# Editing a minibinder against bacterial thioredoxin

Thioredoxin is a small redox protein that reduces disulfide bonds in other proteins. The target here is a bacterial form, and the binder is a 73-residue miniprotein.

Target sequence: MTDTQQIITLNQDNFDSTISQGVTLVDFYADWCGPCRMLTPVLEEIVKVMAGKLRVGKVDIDANQKIAGTFSVTSVPTMILFKDGKEVNRLVGLRDLDGLKQFVSTVI

Starting binder: MFRIERSGKFYNVFYRDRRSGIRDLLVGFLMEDGTFEHALTEPGRRQYRDYDLDAILRRARRAARRYLRRALQ

Folding the sequences together gives this model.
Amino acid sequence: MTDTQQIITLNQDNFDSTISQGVTLVDFYADWCGPCRMLTPVLEEIVKVMAGKLRVGKVDIDANQKIAGTFSVTSVPTMILFKDGKEVNRLVGLRDLDGLKQFVSTVI
Amino acid sequence: MFRIERSGKFYNVFYRDRRSGIRDLLVGFLMEDGTFEHALTEPGRRQYRDYDLDAILRRARRAARRYLRRALQ
Repeated sequence: MTDTQQIITLNQDNFDSTISQGVTLVDFYADWCGPCRMLTPVLEEIVKVMAGKLRVGKVDIDANQKIAGTFSVTSVPTMILFKDGKEVNRLVGLRDLDGLKQFVSTVI
Repeated sequence: MFRIERSGKFYNVFYRDRRSGIRDLLVGFLMEDGTFEHALTEPGRRQYRDYDLDAILRRARRAARRYLRRALQ
């Protein structure tokens, strides 16, 4: 049973361990950001298509201000790719499935 | 200056300022129904506190509406 077939809710308790090994895509969002919610179905499809290659997590920046500050998240949505605990690329703004596939392909 | 980037039915609205080296600060979105929604976080507002962000957002809204009118022609 792979535990990577769902989007992971990230907080200060699980963020570091989640990104520490392999490739993880993290979506930084806020509840006041209506457009941010439009990424959810795109992220759900990425989870399915990239199963076994990629973990996907979401961070509520208002609930996790230290994490958002650490990565200088100035706008939402911001998606950051991590490889073995280190940021390797980021994408700011709304993207469709093809755009997000292209983005993650830069690492996997 | 503003750069408007289509993503499906939505447009990302980026702000540029050559003097400070801001290349693409996402300030908002032009929504499918023509409304503008902002994107800046509190850390983002703090980072750019020396700018008149309210004025930038007003200009962004106007630029997005002009862009949409031209795109619909």

The site includes the target's W32, P35 and M38, a loop from S72 to P77, and a stretch from V92 to D96. All structures and effects are computed rather than measured, each effect coming from a comparison of modelled interfaces.

Every step edits the binder and is judged against the parent sequence, the best design up to that point.

## Step 1: Positions 10 and 26

The edits are F to Y at position 10 and L to P at position 26. F10 rests against the target's M38 and L94, while L26 contacts target S75 and V92 and hydrogen bonds to S75 through its backbone.

Binding is predicted to weaken greatly, so the parent stays. Y10 keeps the same partners, but P26 loses the hydrogen bond. Proline has no backbone NH and fits strands poorly, making it the likelier cause.

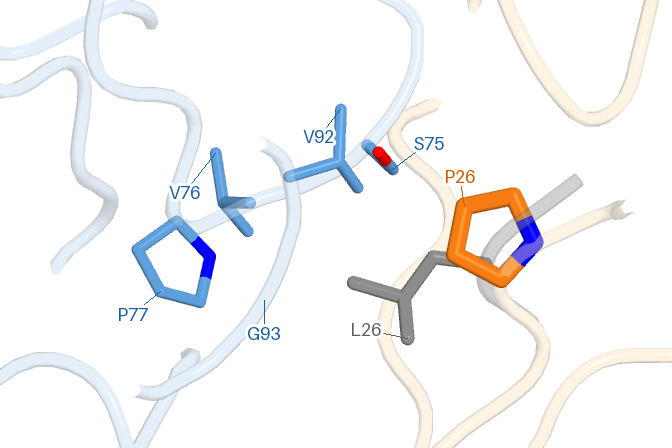
L to P at position 26 beside target S75 and V92, with the old side chain gray, the new one orange and target residues blue. These views use one predicted model apiece and draw its polar contacts as dashes; some don't hold up in repeat predictions, and the text doesn't count them.

## Step 2: Positions 43 and 55

This step changes P to V at position 43 and A to E at position 55, both in helices. P43 only grazes target V73, and A55 has no steady partner.

The pair is predicted to strengthen binding and is carried forward. V43 settles against target A68, S72 and V73, while E55 makes no lasting contact. Valine's branched, nonpolar side chain probably fills this patch better than proline's ring.

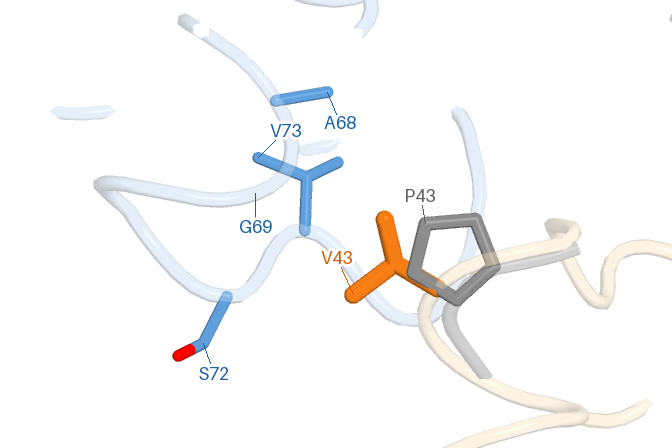
P to V at position 43, with target A68, G69, S72 and V73.

## Step 3: Positions 12, 26 and 47

Here the edits are N to D at position 12, L to I at position 26 and Q to H at position 47. N12 lies against target G93 and L94, hydrogen bonding to the L94 backbone. L26 meets target S75 and V92, and Q47 brushes S72 and T74.

Predicted binding falls sharply, and the edits are dropped. I26 keeps its partners and H47 has none. D12 trades its contacts for a salt bridge with target R95, which binder E5 loses. Aspartate lacks asparagine's side-chain hydrogen bond donor, which may explain the lost link to L94.

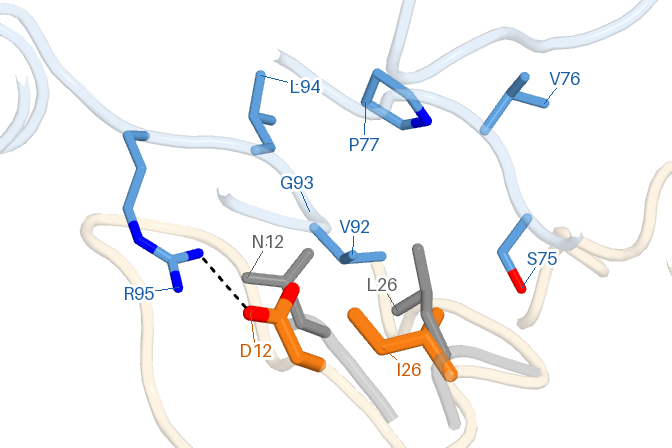
L to I at position 26 and N to D at position 12, with target S75, V92, G93, L94 and R95.

## Step 4: Positions 29 and 41

The edits are F to I at position 29 and T to F at position 41. F29 covers target P35, P77 and L94. T41 nestles against target I61 and T74 to V76, hydrogen bonding to the backbone of V73 and T74.

The model predicts much weaker binding, leaving the parent in place. I29 loses P77, and F41 retains only a glancing contact with target W32. A bulky ring without a hydroxyl probably cannot occupy threonine's snug, polar niche.

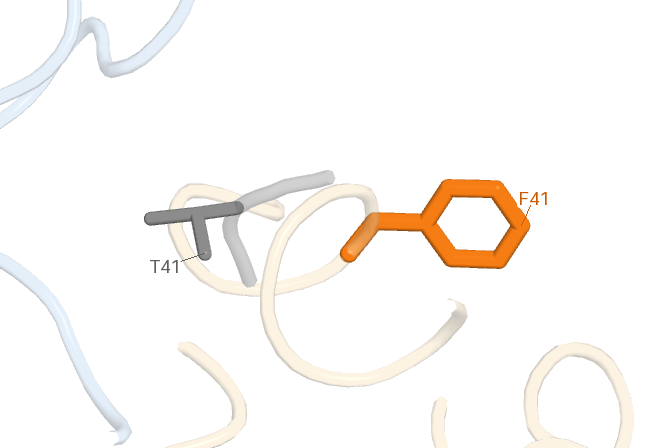
T to F at position 41, with the old binder laid onto the new pose and no target residue near enough to draw.

## Step 5: Positions 7, 29 and 44

This step makes S to V at position 7, F to H at position 29 and G to A at position 44. S7 touches target L94 and hydrogen bonds to its backbone. F29 covers target P35, P77 and L94, and G44 skims V73 and T74.

Stronger binding is predicted, and this becomes the parent sequence. V7 gives up the hydrogen bond but lies along target L94, R95 and D96. H29 keeps only P35, and A44 meets T74. Added packing at 7 and 44 may be responsible, along with alanine's preference for helices.

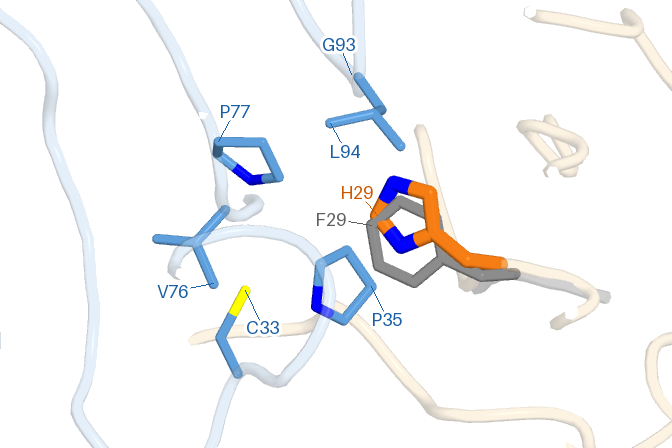
F to H at position 29, with target P35, P77 and L94.

## Step 6: Positions 40, 44 and 46

The edits are L to Y at position 40, A to K at position 44 and R to K at position 46. L40 lightly touches target W32, T74 and S75, A44 sits against T74, and R46 has no steady partner.

The set is predicted to weaken binding greatly and is discarded. K44 adds a hydrogen bond to target S75, Y40 remains marginal and K46 makes no lasting contact. These contacts do not explain the loss.

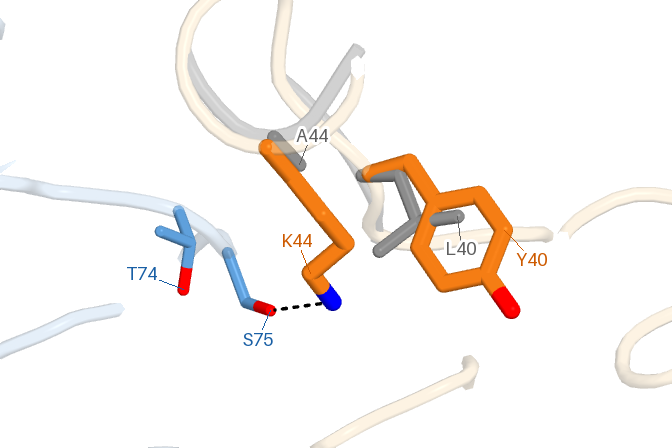
A to K at position 44 and L to Y at position 40, with target T74 and S75.

## Step 7: Positions 10, 30, 31 and 42

This step combines F to K at position 10, L to I at position 30, M to A at position 31 and E to R at position 42. F10 contacts target M38 and L94, and M31 contacts P35 and M38. Neither L30 nor E42 engages the target steadily.

Predicted binding strengthens, and all four edits enter the parent sequence. K10 keeps both partners, presumably through its hydrocarbon stem, while I30 and A31 make no steady contact. R42 reaches target Q65 and hydrogen bonds to it, a plausible but unisolated source of the gain.

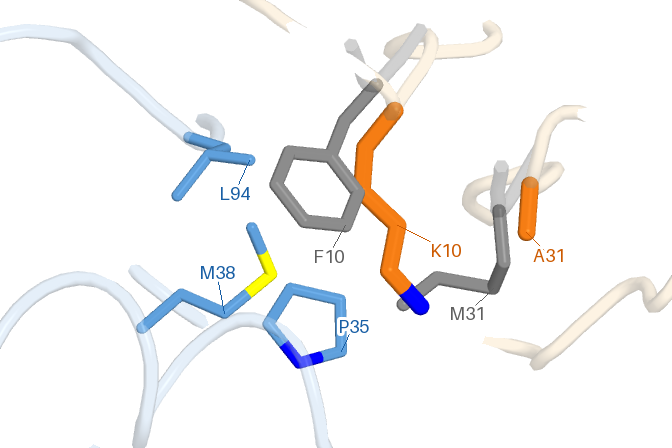
F to K at position 10 and M to A at position 31, with target P35, M38 and L94.

## Step 8: Positions 7, 29, 44 and 47

The edits are V to S at position 7, H to Q at position 29, A to G at position 44 and Q to L at position 47. V7 lies along target L94 to D96, H29 meets P35, A44 meets T74, and Q47 brushes S72 and T74.

Binding is expected to weaken, so the parent stands. S7 regains its hydrogen bond to target L94 but leaves R95 and D96. Q29 keeps P35, while G44 and L47 hardly reach the target. Reduced packing is a possible cause.

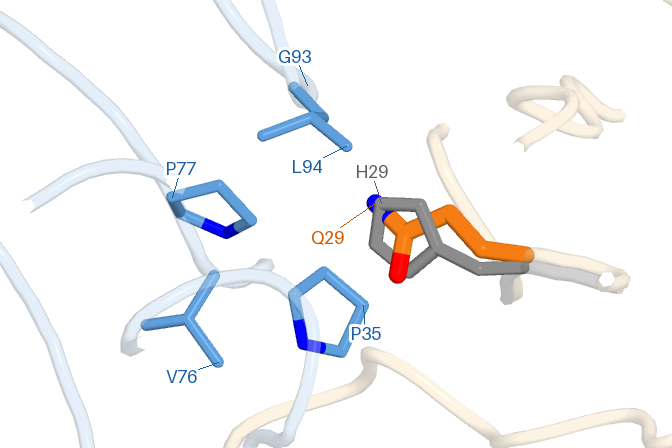
H to Q at position 29, with target P35, P77 and L94.

## Step 9: Positions 5 and 26

This step changes E to W at position 5 and L to D at position 26. E5 forms a salt bridge with target R95. L26 now contacts target G93 as well as S75 and V92.

A large loss of binding is predicted, and neither edit is kept. W5 only grazes R95, and D26 loses both G93 and the backbone hydrogen bond to S75. Removing a charge pair and placing a carboxylate against nonpolar surface could each be costly.

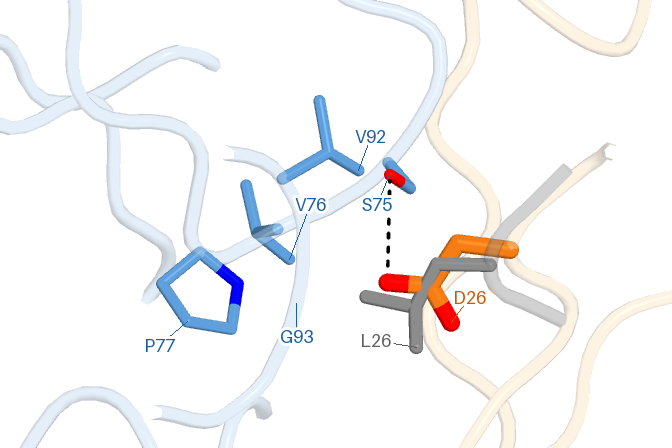
L to D at position 26, with target S75, V92 and G93.

## Step 10: Positions 26, 39, 40 and 44

The edits are L to R at position 26, A to Y at position 39, L to S at position 40 and A to S at position 44. L26 meets target S75, V92 and G93, and A39 pairs backbone to backbone with V76. L40 skims target W32, T74 and S75, and A44 touches T74.

The variant is predicted to bind far more weakly and is set aside. The model cannot place it reliably, so no new contacts can be read. Two much larger side chains may crowd the interface.

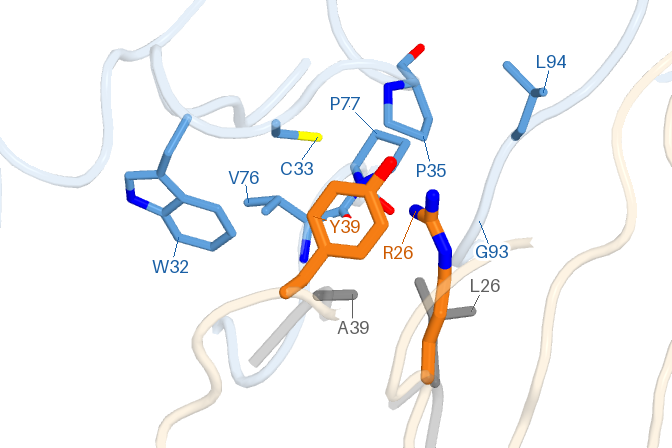
L to R at position 26 and A to Y at position 39, laid onto the parent's pose near target W32, P35, V76 and G93.

## Step 11: Positions 14, 26, 43 and 48

Here the edits are F to W at position 14, L to R at position 26, V to A at position 43 and Y to F at position 48. F14 grazes target V92 and R95, and L26 meets S75, V92 and G93. V43 sits against target A68 and S72 to T74, and Y48 brushes T74.

Predicted binding weakens greatly, and the parent is retained. W14 gains packing on target V92, R26 adds hydrogen bonds to S75 and V76, and F48 stays marginal. A43 loses valine's packing, which may contribute, as may the cost of burying arginine.

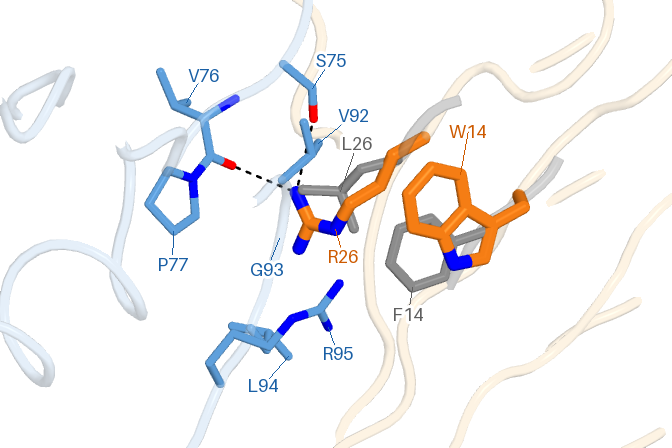
L to R at position 26 and F to W at position 14, with target S75, V76, V92 and R95.

## Step 12: Positions 39 and 40

The edits are A to V at position 39 and L to M at position 40. In this binder loop, A39 pairs with the backbone of target V76, and L40 lightly touches W32, T74 and S75.

The pair is predicted to weaken binding sharply and is dropped. Both positions keep their contacts, but elsewhere the binder's V7, L26 and R42 lose links to target D96, G93 and Q65, respectively. A change in the loop may shift the whole binder slightly.

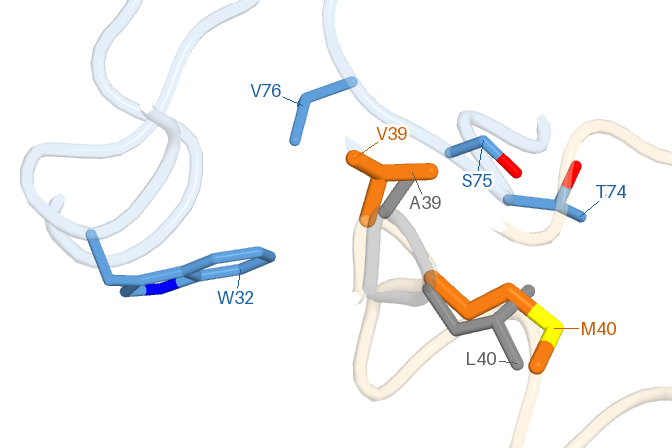
A to V at position 39 and L to M at position 40, with target W32, T74, S75 and V76.

## Step 13: Positions 25, 37, 40 and 48

This step makes L to V at position 25, E to G at position 37, L to N at position 40 and Y to M at position 48. All four touch the target only lightly: L25 at T74 and S75, E37 at G34 and P35, L40 at W32, T74 and S75, and Y48 at T74.

Far weaker binding is predicted, with no trustworthy docked structure, and the parent stays. These residues may support the binder's own shape, and glycine in particular tends to destabilize a strand.

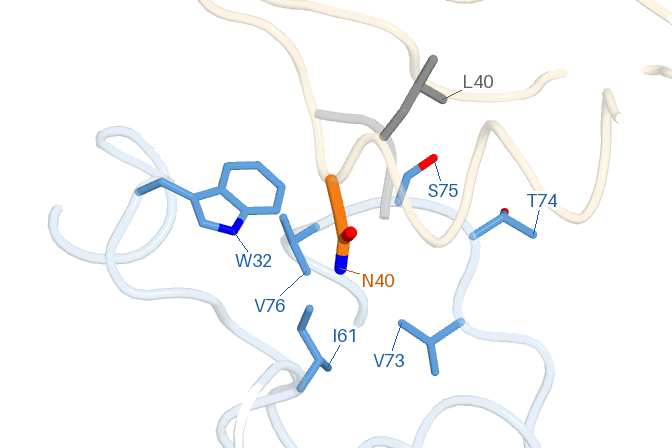
L to N at position 40, laid onto the parent's pose near target W32, T74 and S75.

## Step 14: Positions 7 and 29

The edits are V to S at position 7 and H to Q at position 29. V7 lies along target L94 to D96, and H29 meets P35.

The model predicts weaker binding, so neither is adopted. Q29 still touches P35, while S7 keeps only a hydrogen bond to the L94 backbone. This pair thus gives a predicted loss without the other edits of step 8, probably because valine's packing is worth more than serine's hydrogen bond.

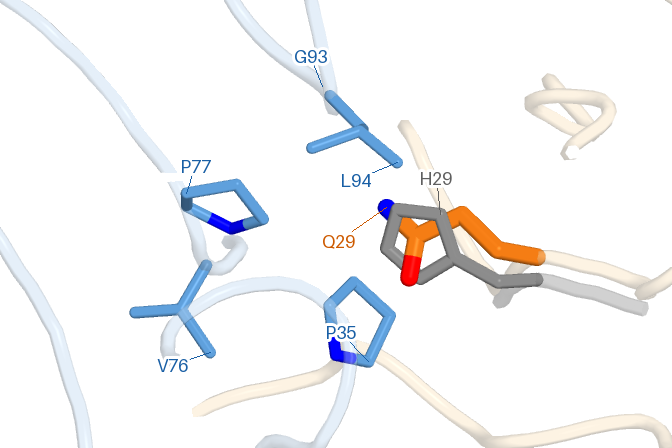
H to Q at position 29, with target P35, V76 and P77.

## Step 15: Positions 26 and 39

This step changes L to Q at position 26 and A to V at position 39. L26 meets target S75, V92 and G93, and A39 pairs with V76.

Binding is expected to be much weaker, and the parent is unchanged. V39 keeps the backbone pairing, but Q26 loses the hydrogen bond to S75 and only skims its neighbours. A polar amide seems a poor substitute for leucine, though V39 also appears in the predicted loss of step 12.

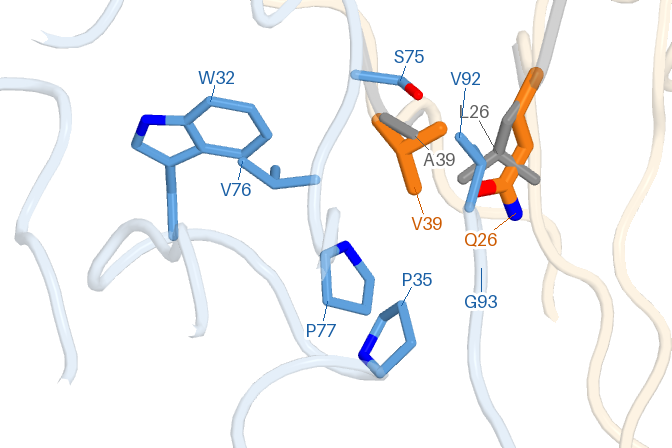
L to Q at position 26 and A to V at position 39, with target S75, V76, V92 and G93.

## Step 16: Positions 5, 26, 39 and 40

The edits are E to Q at position 5, L to V at position 26, A to M at position 39 and L to R at position 40. E5 pairs with target R95, L26 meets S75, V92 and G93, A39 bonds to V76, and L40 skims W32, T74 and S75.

The combination is predicted to weaken binding greatly and is discarded. Its placement on the target is too uncertain to show which edit matters.

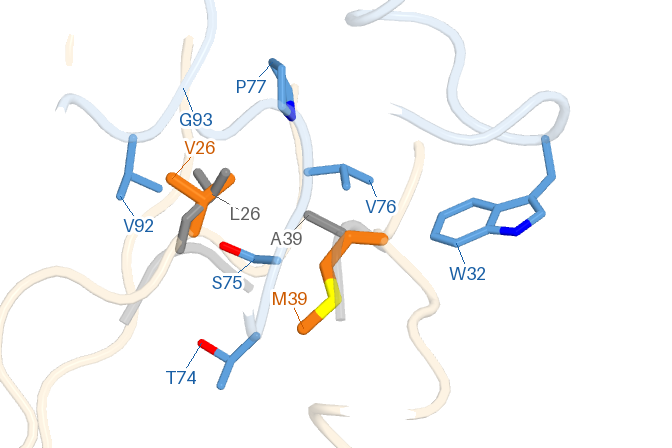
L to V at position 26 and A to M at position 39, with target W32, S75, V76 and V92.

## Step 17: Positions 10, 37 and 39

Here the edits are K to M at position 10, E to A at position 37 and A to Y at position 39. K10 contacts target M38 and L94, E37 grazes G34 and P35, and A39 pairs with V76.

Predicted binding drops steeply, so the parent remains. M10 keeps its partners and A37 has none. Y39 retains the backbone pairing and spreads over target W32, C33, P35 and V76, while binder H38 loses W32. The large ring may displace existing contacts as it makes new ones.

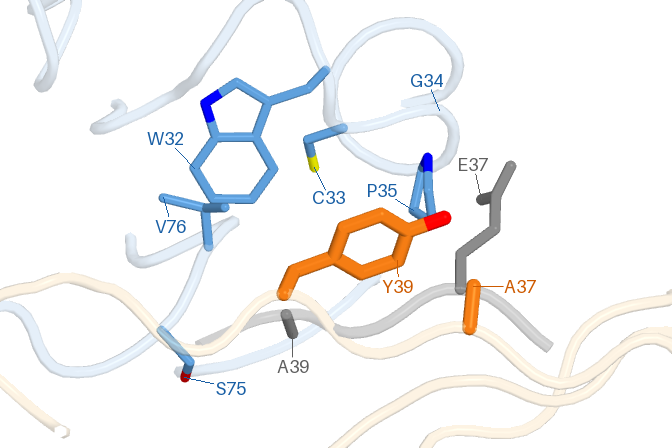
A to Y at position 39 and E to A at position 37, with target W32, C33, P35 and V76.

## Step 18: Positions 5, 29 and 39

The edits are E to Q at position 5, H to V at position 29 and A to L at position 39. E5 forms its salt bridge with target R95, H29 meets P35, and A39 pairs with V76.

Predicted binding is essentially unchanged, and the parent is kept. Q5 hydrogen bonds to R95, V29 still meets P35, and L39 adds contact with P35 while holding V76. Binder H38 again loses target W32. Gains and losses may cancel, so a larger residue at 39 is not always harmful.

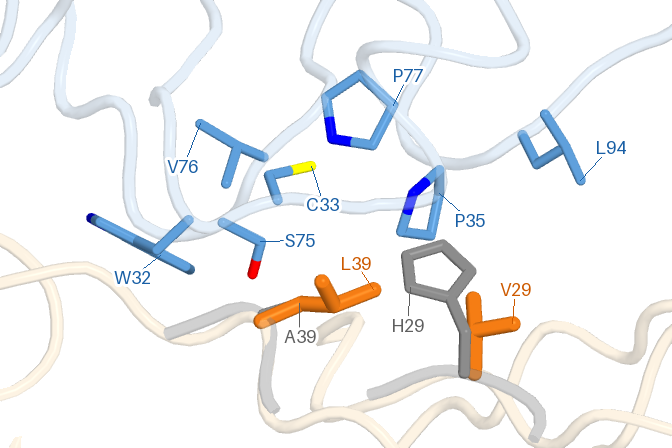
A to L at position 39 and H to V at position 29, with target W32, P35 and V76.

## Step 19: Positions 26 and 39

This step changes L to Y at position 26 and A to Y at position 39. L26 meets target S75, V92 and G93, and A39 pairs with V76.

The pair is predicted to weaken binding greatly and is not kept. Both backbone bonds survive, Y26 adds target V76, and Y39 covers W32, C33, P35 and V76. However, binder H38 loses target W32 and binder N12 loses its packing on L94, suggesting that the rings crowd the interface.

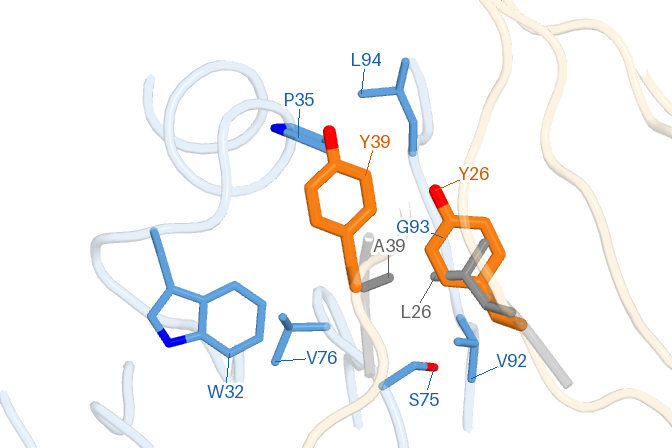
L to Y at position 26 and A to Y at position 39, with target W32, P35, S75, V76 and V92.

## The resulting design

The best design comes from step 7 and carries the edits of steps 2, 5 and 7. It is predicted to bind far more strongly than the starting binder, with a confidently modelled interface.

Final binder: MFRIERVGKKYNVFYRDRRSGIRDLLVGHIAEDGTFEHALTRVARRQYRDYDLDEILRRARRAARRYLRRALQ

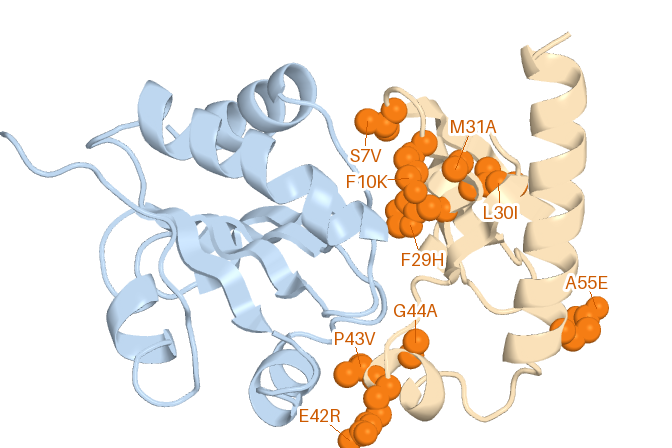
The final complex, with the target pale blue, the binder pale orange and side chains that differ from the start shown as orange spheres.

## What this target wants from a binder

The predictions favor a binder that hydrogen bonds to the target's V73 to V76 loop through L26, A39 and T41, with a small hydroxyl-bearing side chain at 41. Beside these, they favor compact nonpolar V43 and A44 against target A68 and S72 to T74, and a long hydrogen bond donor, R42, reaching Q65.

Along the target's G93 to D96 stretch, the preferred binder offers valine for packing at 7, an amide donor at 12 and a polar partner for R95 at 5. Binder K10 lays its hydrocarbon stem against target M38 and L94, while binder H29 and H38 cover P35 and W32. Position 29 appears to tolerate some variety.

The predictions argue against replacing the binder's L26 or L40, since every variant doing so has much weaker modelled binding, though always alongside other edits. They also disfavor aromatic rings at 39 or 41, and valine at 39. Extra contacts or hydrogen bonds are no guarantee of stronger predicted binding, especially when existing ones are lost in exchange.